Student: The target is a peptidase S24/S26A/S26B/S26C domain-containing protein from Bacillota, possibly just one domain of it.

Target sequence: MQIKNTSINDLYPVIAQLLENQDVKLIIKGNSMYPLLRSNVDSVVLTKKNKIKKYDVLFYKRENGEYIIHRLIGKKDNAFSMAGDFETELEYPIYEHQVIAVIRSFYRGKKHISCSNLLYKAYSFLWVMLFPNRSLIIAAIKKARYALQNKRWKLL

Starting minibinder: GPERIGKILASLKKKEDIDKYVDEFKEIKNKLPDKAFVMIVKGFLMKVKESPDPDKKKTLFLILIFKAVSSDKTVTNSLLKHFEGVEAINAQ

Where do they meet?

Tutor: The binder's fourth helix lies against the target's helical Asp10, Pro13, Val14, Gln17 and Leu18. A binder strand and the loop before it make backbone hydrogen bonds to the target's Asp23, Lys25 and Ile27. All structures and outcomes here are computed, with no experimental check.

Student: The starting binder is our parent sequence. What does aspartate in place of its Glu87 do? The glutamate has a backbone bond, packing and a salt bridge with target Lys25.

Tutor: Predicted affinity decreases. Only the backbone bond survives at this position, probably because the shorter side chain cannot reach the lysine's charge.

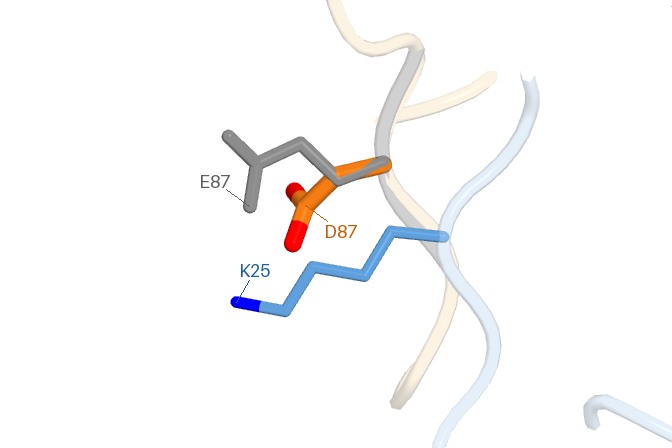
Aspartate in place of Glu87 near Lys25, with the old side chain gray, the new orange and target residues blue. The close-ups each come from a single predicted structure, whose polar contacts are dashed; the description keeps to bonds found in a majority of the models.

Student: And methionine in place of Leu45, which has no lasting target contact?

Tutor: Predicted affinity is essentially unchanged, so the parent sequence stays. Methionine makes no steady contact either.

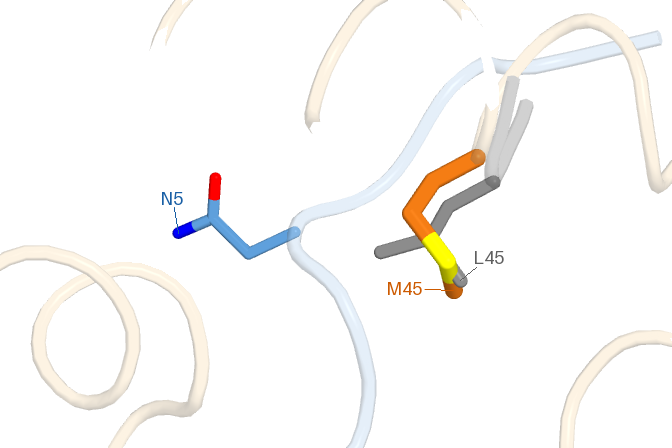
Methionine in place of Leu45, with target Asn5.

Student: Gly85 hydrogen-bonds to the backbone of target Ile27. What about tryptophan in its place?

Tutor: Predicted affinity decreases sharply, and the mutant has no reliable docked structure. The loop may need glycine's small size or flexibility to approach the target strand.

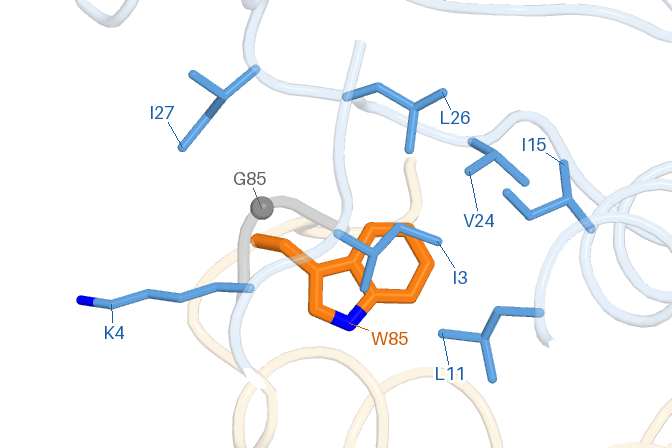
Tryptophan in place of Gly85, with target residues including Leu11, Leu26 and Ile27.

Student: How about tryptophan in place of Gln92, which makes no regular target contact?

Tutor: That edit decreases predicted affinity. The ring rests against the target's Glu20, Asn21 and Gln22, so added contact alone is not enough. This polar patch may offer an aromatic group little.

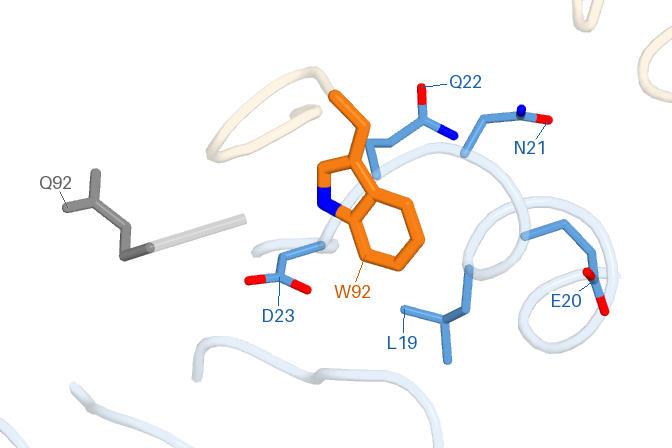
Tryptophan in place of Gln92 near target Glu20, Asn21 and Gln22, with the old binder overlaid on the new pose.

Student: Lys58 packs against target Asp10 and forms a salt bridge with it. Suppose we have arginine in its place?

Tutor: Predicted affinity decreases. Arginine keeps both interactions, so the contacts leave this unexplained.

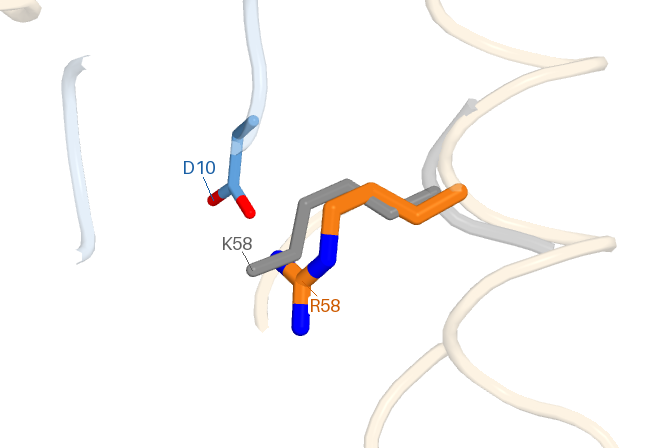
Arginine in place of Lys58, beside target Asp10.

Student: What follows from aspartate in place of Ala88, which sits against target Gln22?

Tutor: A decrease in predicted affinity. Aspartate only grazes target Lys25. Despite new contacts elsewhere, binder Val86 leaves target Leu26, and binder Ile89 loses its backbone bond to target Asp23. The charge may unsettle the strand pairing.

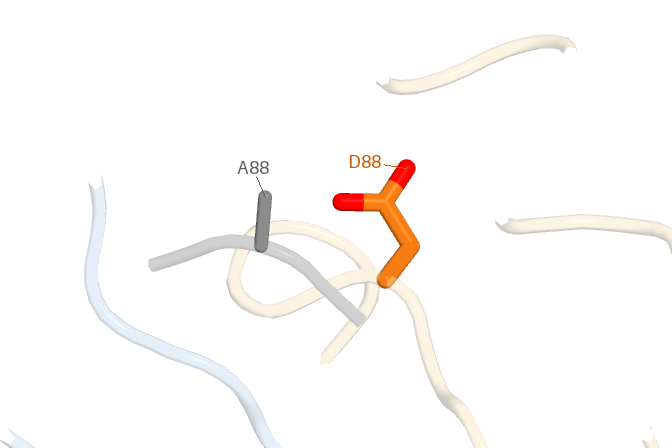
Aspartate in place of Ala88, with the old binder overlaid on the new pose.

Student: Phe83 rests on target Leu11. What happens with glutamine in its place?

Tutor: Predicted affinity decreases greatly, and no dependable pose emerges. A polar amide is probably poor cover for the leucine.

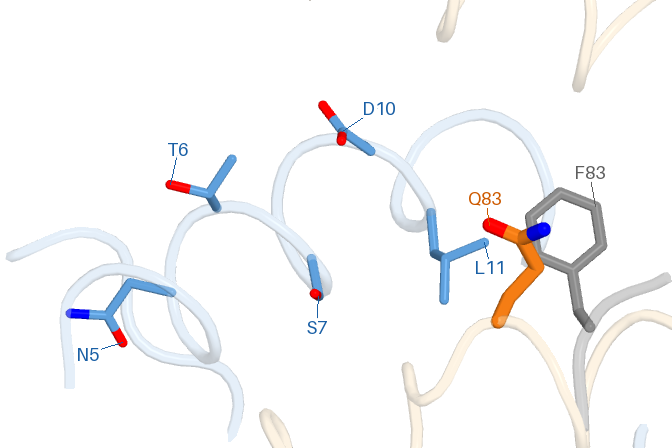
Glutamine in place of Phe83, with target Thr6, Asp10 and Leu11.

Student: And lysine in place of that same Phe83?

Tutor: Again the decrease in predicted affinity is large, and the binder's placement is uncertain. Target Asp10 is nearby, but a positive charge apparently cannot replace the ring's packing.

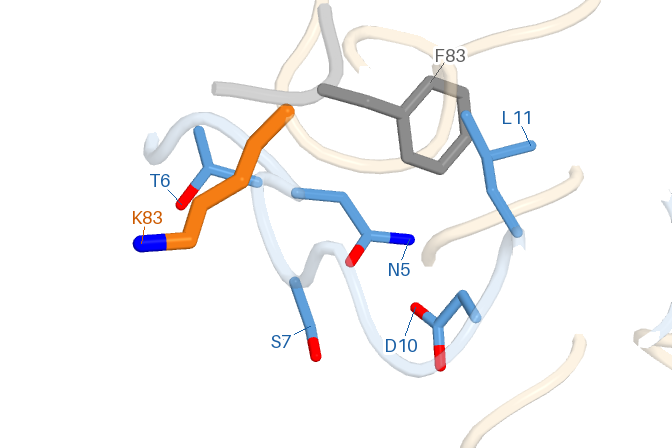
Lysine in place of Phe83 near target Asp10 and Leu11, with the mutant overlaid on the earlier pose.

Student: What about methionine in place of Phe83?

Tutor: Predicted affinity decreases steeply. Methionine touches the target's Leu11 and Ile3, while binder Val86 loses target Leu26. Being hydrophobic seems insufficient, and a flat, rigid ring may be what matters.

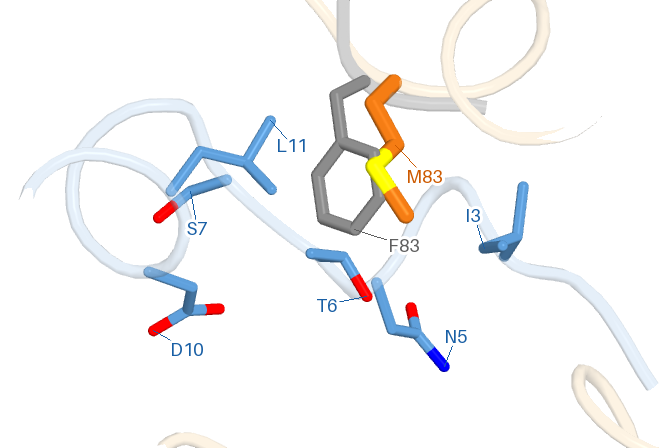
Methionine in place of Phe83, with target Ile3, Thr6 and Leu11.

Student: Ile89 bonds to the backbone of target Asp23 and packs against that residue and Lys25. How does valine in its place fare?

Tutor: Predicted affinity increases, and this mutant becomes the parent sequence. Valine keeps the backbone bond and packs against the target's Asp23 and Val24. It retains isoleucine's strand-favoring beta branch, and its smaller size may fit more easily.

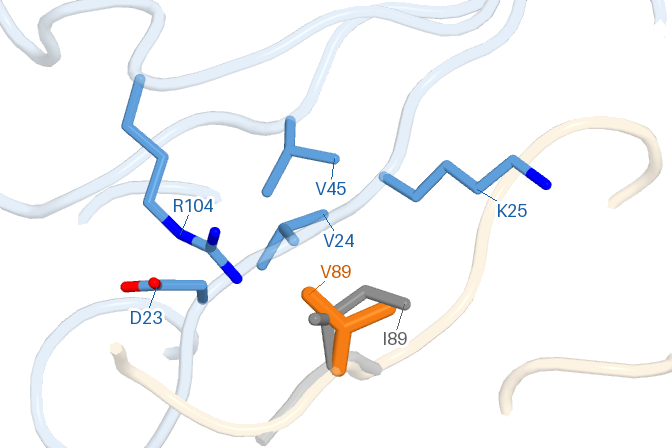
Valine in place of Ile89, with target Asp23, Val24, Lys25 and Val45.

Student: Ala91 only brushes the target's Asp23 and Arg104. What does lysine in its place do?

Tutor: It increases predicted affinity, so the edit joins the parent sequence. Lysine hydrogen-bonds to the backbone of target Leu19, lies along Asn21, Gln22 and Asp23, and forms a salt bridge with Asp23. Its reach and charge probably suit this polar turn. Binder Val89 also gains packing against the target's Lys25 and Val45.

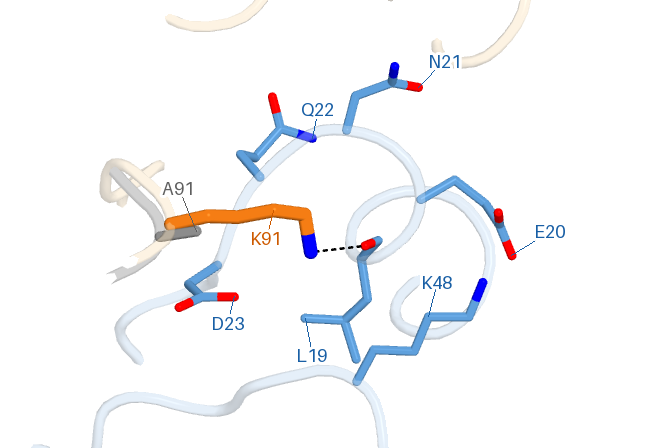
Lysine in place of Ala91, with target Leu19, Asn21, Gln22 and Asp23.

Student: Phe83 now touches the target's Thr6 as well as Leu11. What about tyrosine in its place?

Tutor: Predicted affinity increases, and tyrosine is carried forward too. It packs against the same residues. Unlike glutamine, lysine and methionine, it preserves the ring, which supports an aromatic preference. The contacts do not show why the hydroxyl helps.

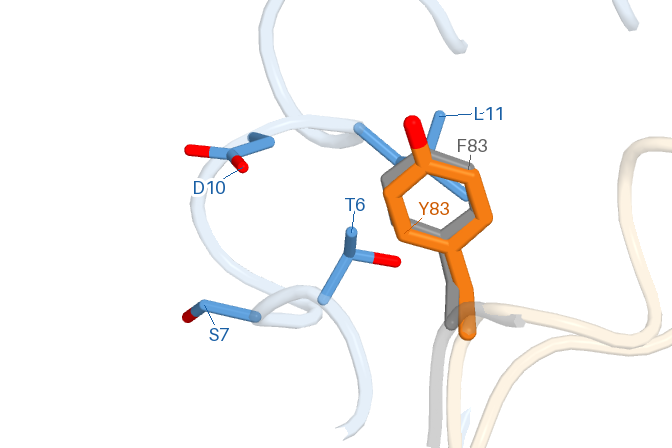
Tyrosine in place of Phe83, with target Thr6, Ser7, Asp10 and Leu11.

Student: And tyrosine in place of Leu80, a helix residue lying against target Leu18?

Tutor: There is a large decrease in predicted affinity. Tyrosine reaches the target's Leu11 as well as Leu18, and binder Ser70 gains hydrogen bonds to target Asn21, but binder Leu62 loses target Val14. The bulkier ring may disturb how the helices sit together.

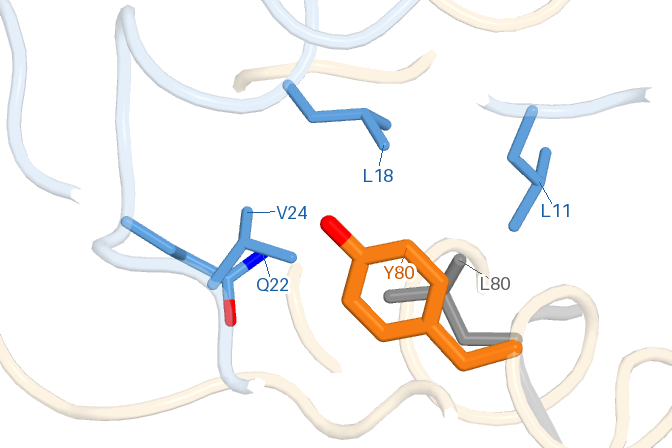
Tyrosine in place of Leu80, with target Leu11, Leu18, Gln22 and Val24.

Student: Val89 has its backbone bond to target Asp23 and packs against Asp23, Lys25 and Val45. Suppose we have leucine in its place?

Tutor: Predicted affinity decreases. Leucine keeps those contacts, but binder Glu87 loses its packing and salt bridge with target Lys25. Alongside isoleucine and valine, this suggests that a compact, beta-branched residue fits best.

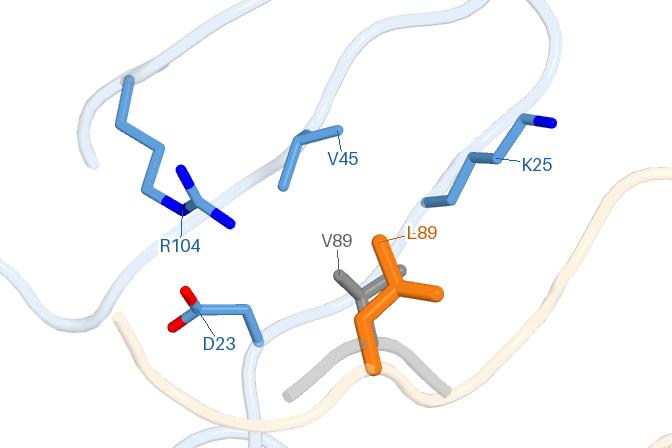
Leucine in place of Val89, with target Asp23, Lys25, Val45 and Arg104.

Student: What comes of isoleucine in place of Ser70, which touches target Asn21?

Tutor: For this mutant, predicted affinity decreases. Isoleucine packs against the target's Leu18 and Asn21, and its backbone bonds to Asn21. However, binder Leu80 loses target Leu18 and binder Leu62 loses target Val14, so the added bulk may displace existing packing.

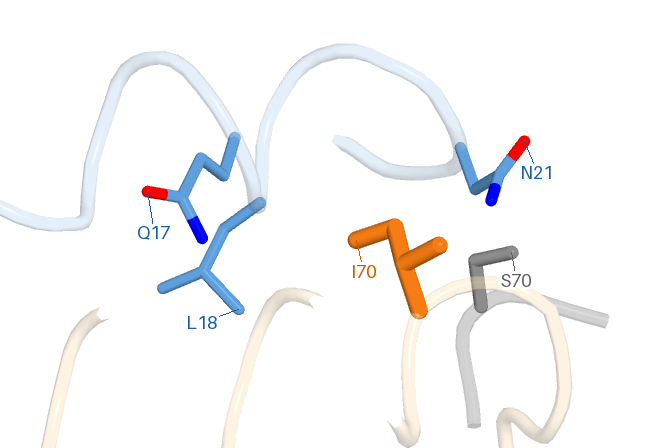
Isoleucine in place of Ser70, with target Gln17, Leu18 and Asn21.

Student: Val86 nestles among the target's Ile8, Leu11 and Leu26. What about glutamine in its place?

Tutor: Predicted affinity decreases sharply. Glutamine keeps those neighbors and bonds to the backbone of target Ile27, but binder Gly85 loses its own bond there. Burying an amide in this hydrophobic pocket is probably costly.

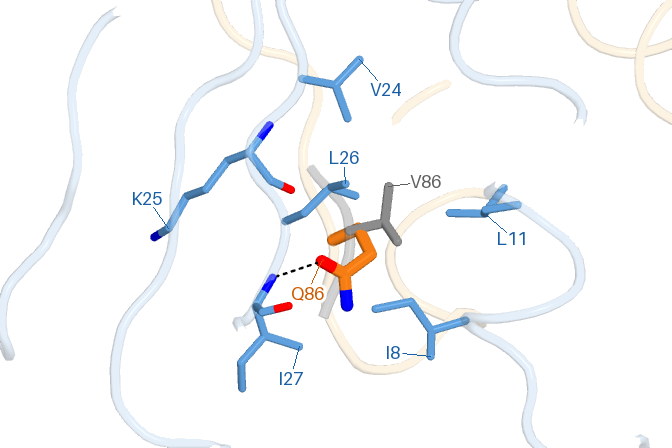
Glutamine in place of Val86, with target Ile8, Leu11, Leu26 and Ile27.

Student: Which design comes out best overall?

Tutor: The one with valine in place of Ile89, lysine in place of Ala91 and tyrosine in place of Phe83. Its predicted affinity is far above the start's, and its interface is modelled with confidence.

Final sequence: GPERIGKILASLKKKEDIDKYVDEFKEIKNKLPDKAFVMIVKGFLMKVKESPDPDKKKTLFLILIFKAVSSDKTVTNSLLKHYEGVEAVNKQ

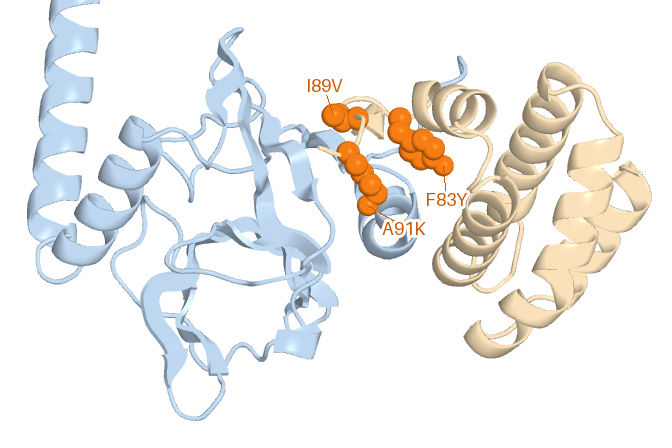
The final complex, with the target pale blue, the binder pale orange and side chains that differ from the start as orange spheres.

Student: So what does this target want from a binder?

Tutor: The predictions favor a binder strand paired with the target's Asp23 to Ile27, beside hydrophobic cover for its helix. On the binder, that means an aromatic residue at 83, preferably tyrosine, glycine at 85, and a nonpolar side chain such as valine at 86. They also favor glutamate at 87 to reach target Lys25, alanine over aspartate at 88, valine at 89, and lysine at 91 for the target's polar turn.

Along the target helix, binder Leu62, Ile63, Phe66 and Leu80 cover Val14 and Leu18, while lysine at 58 is preferred to arginine for target Asp10. The predictions argue against losing the ring at 83, burying a polar group at 86, and adding bulk at 70, 80, 85 or 92, even when an edit makes new contacts.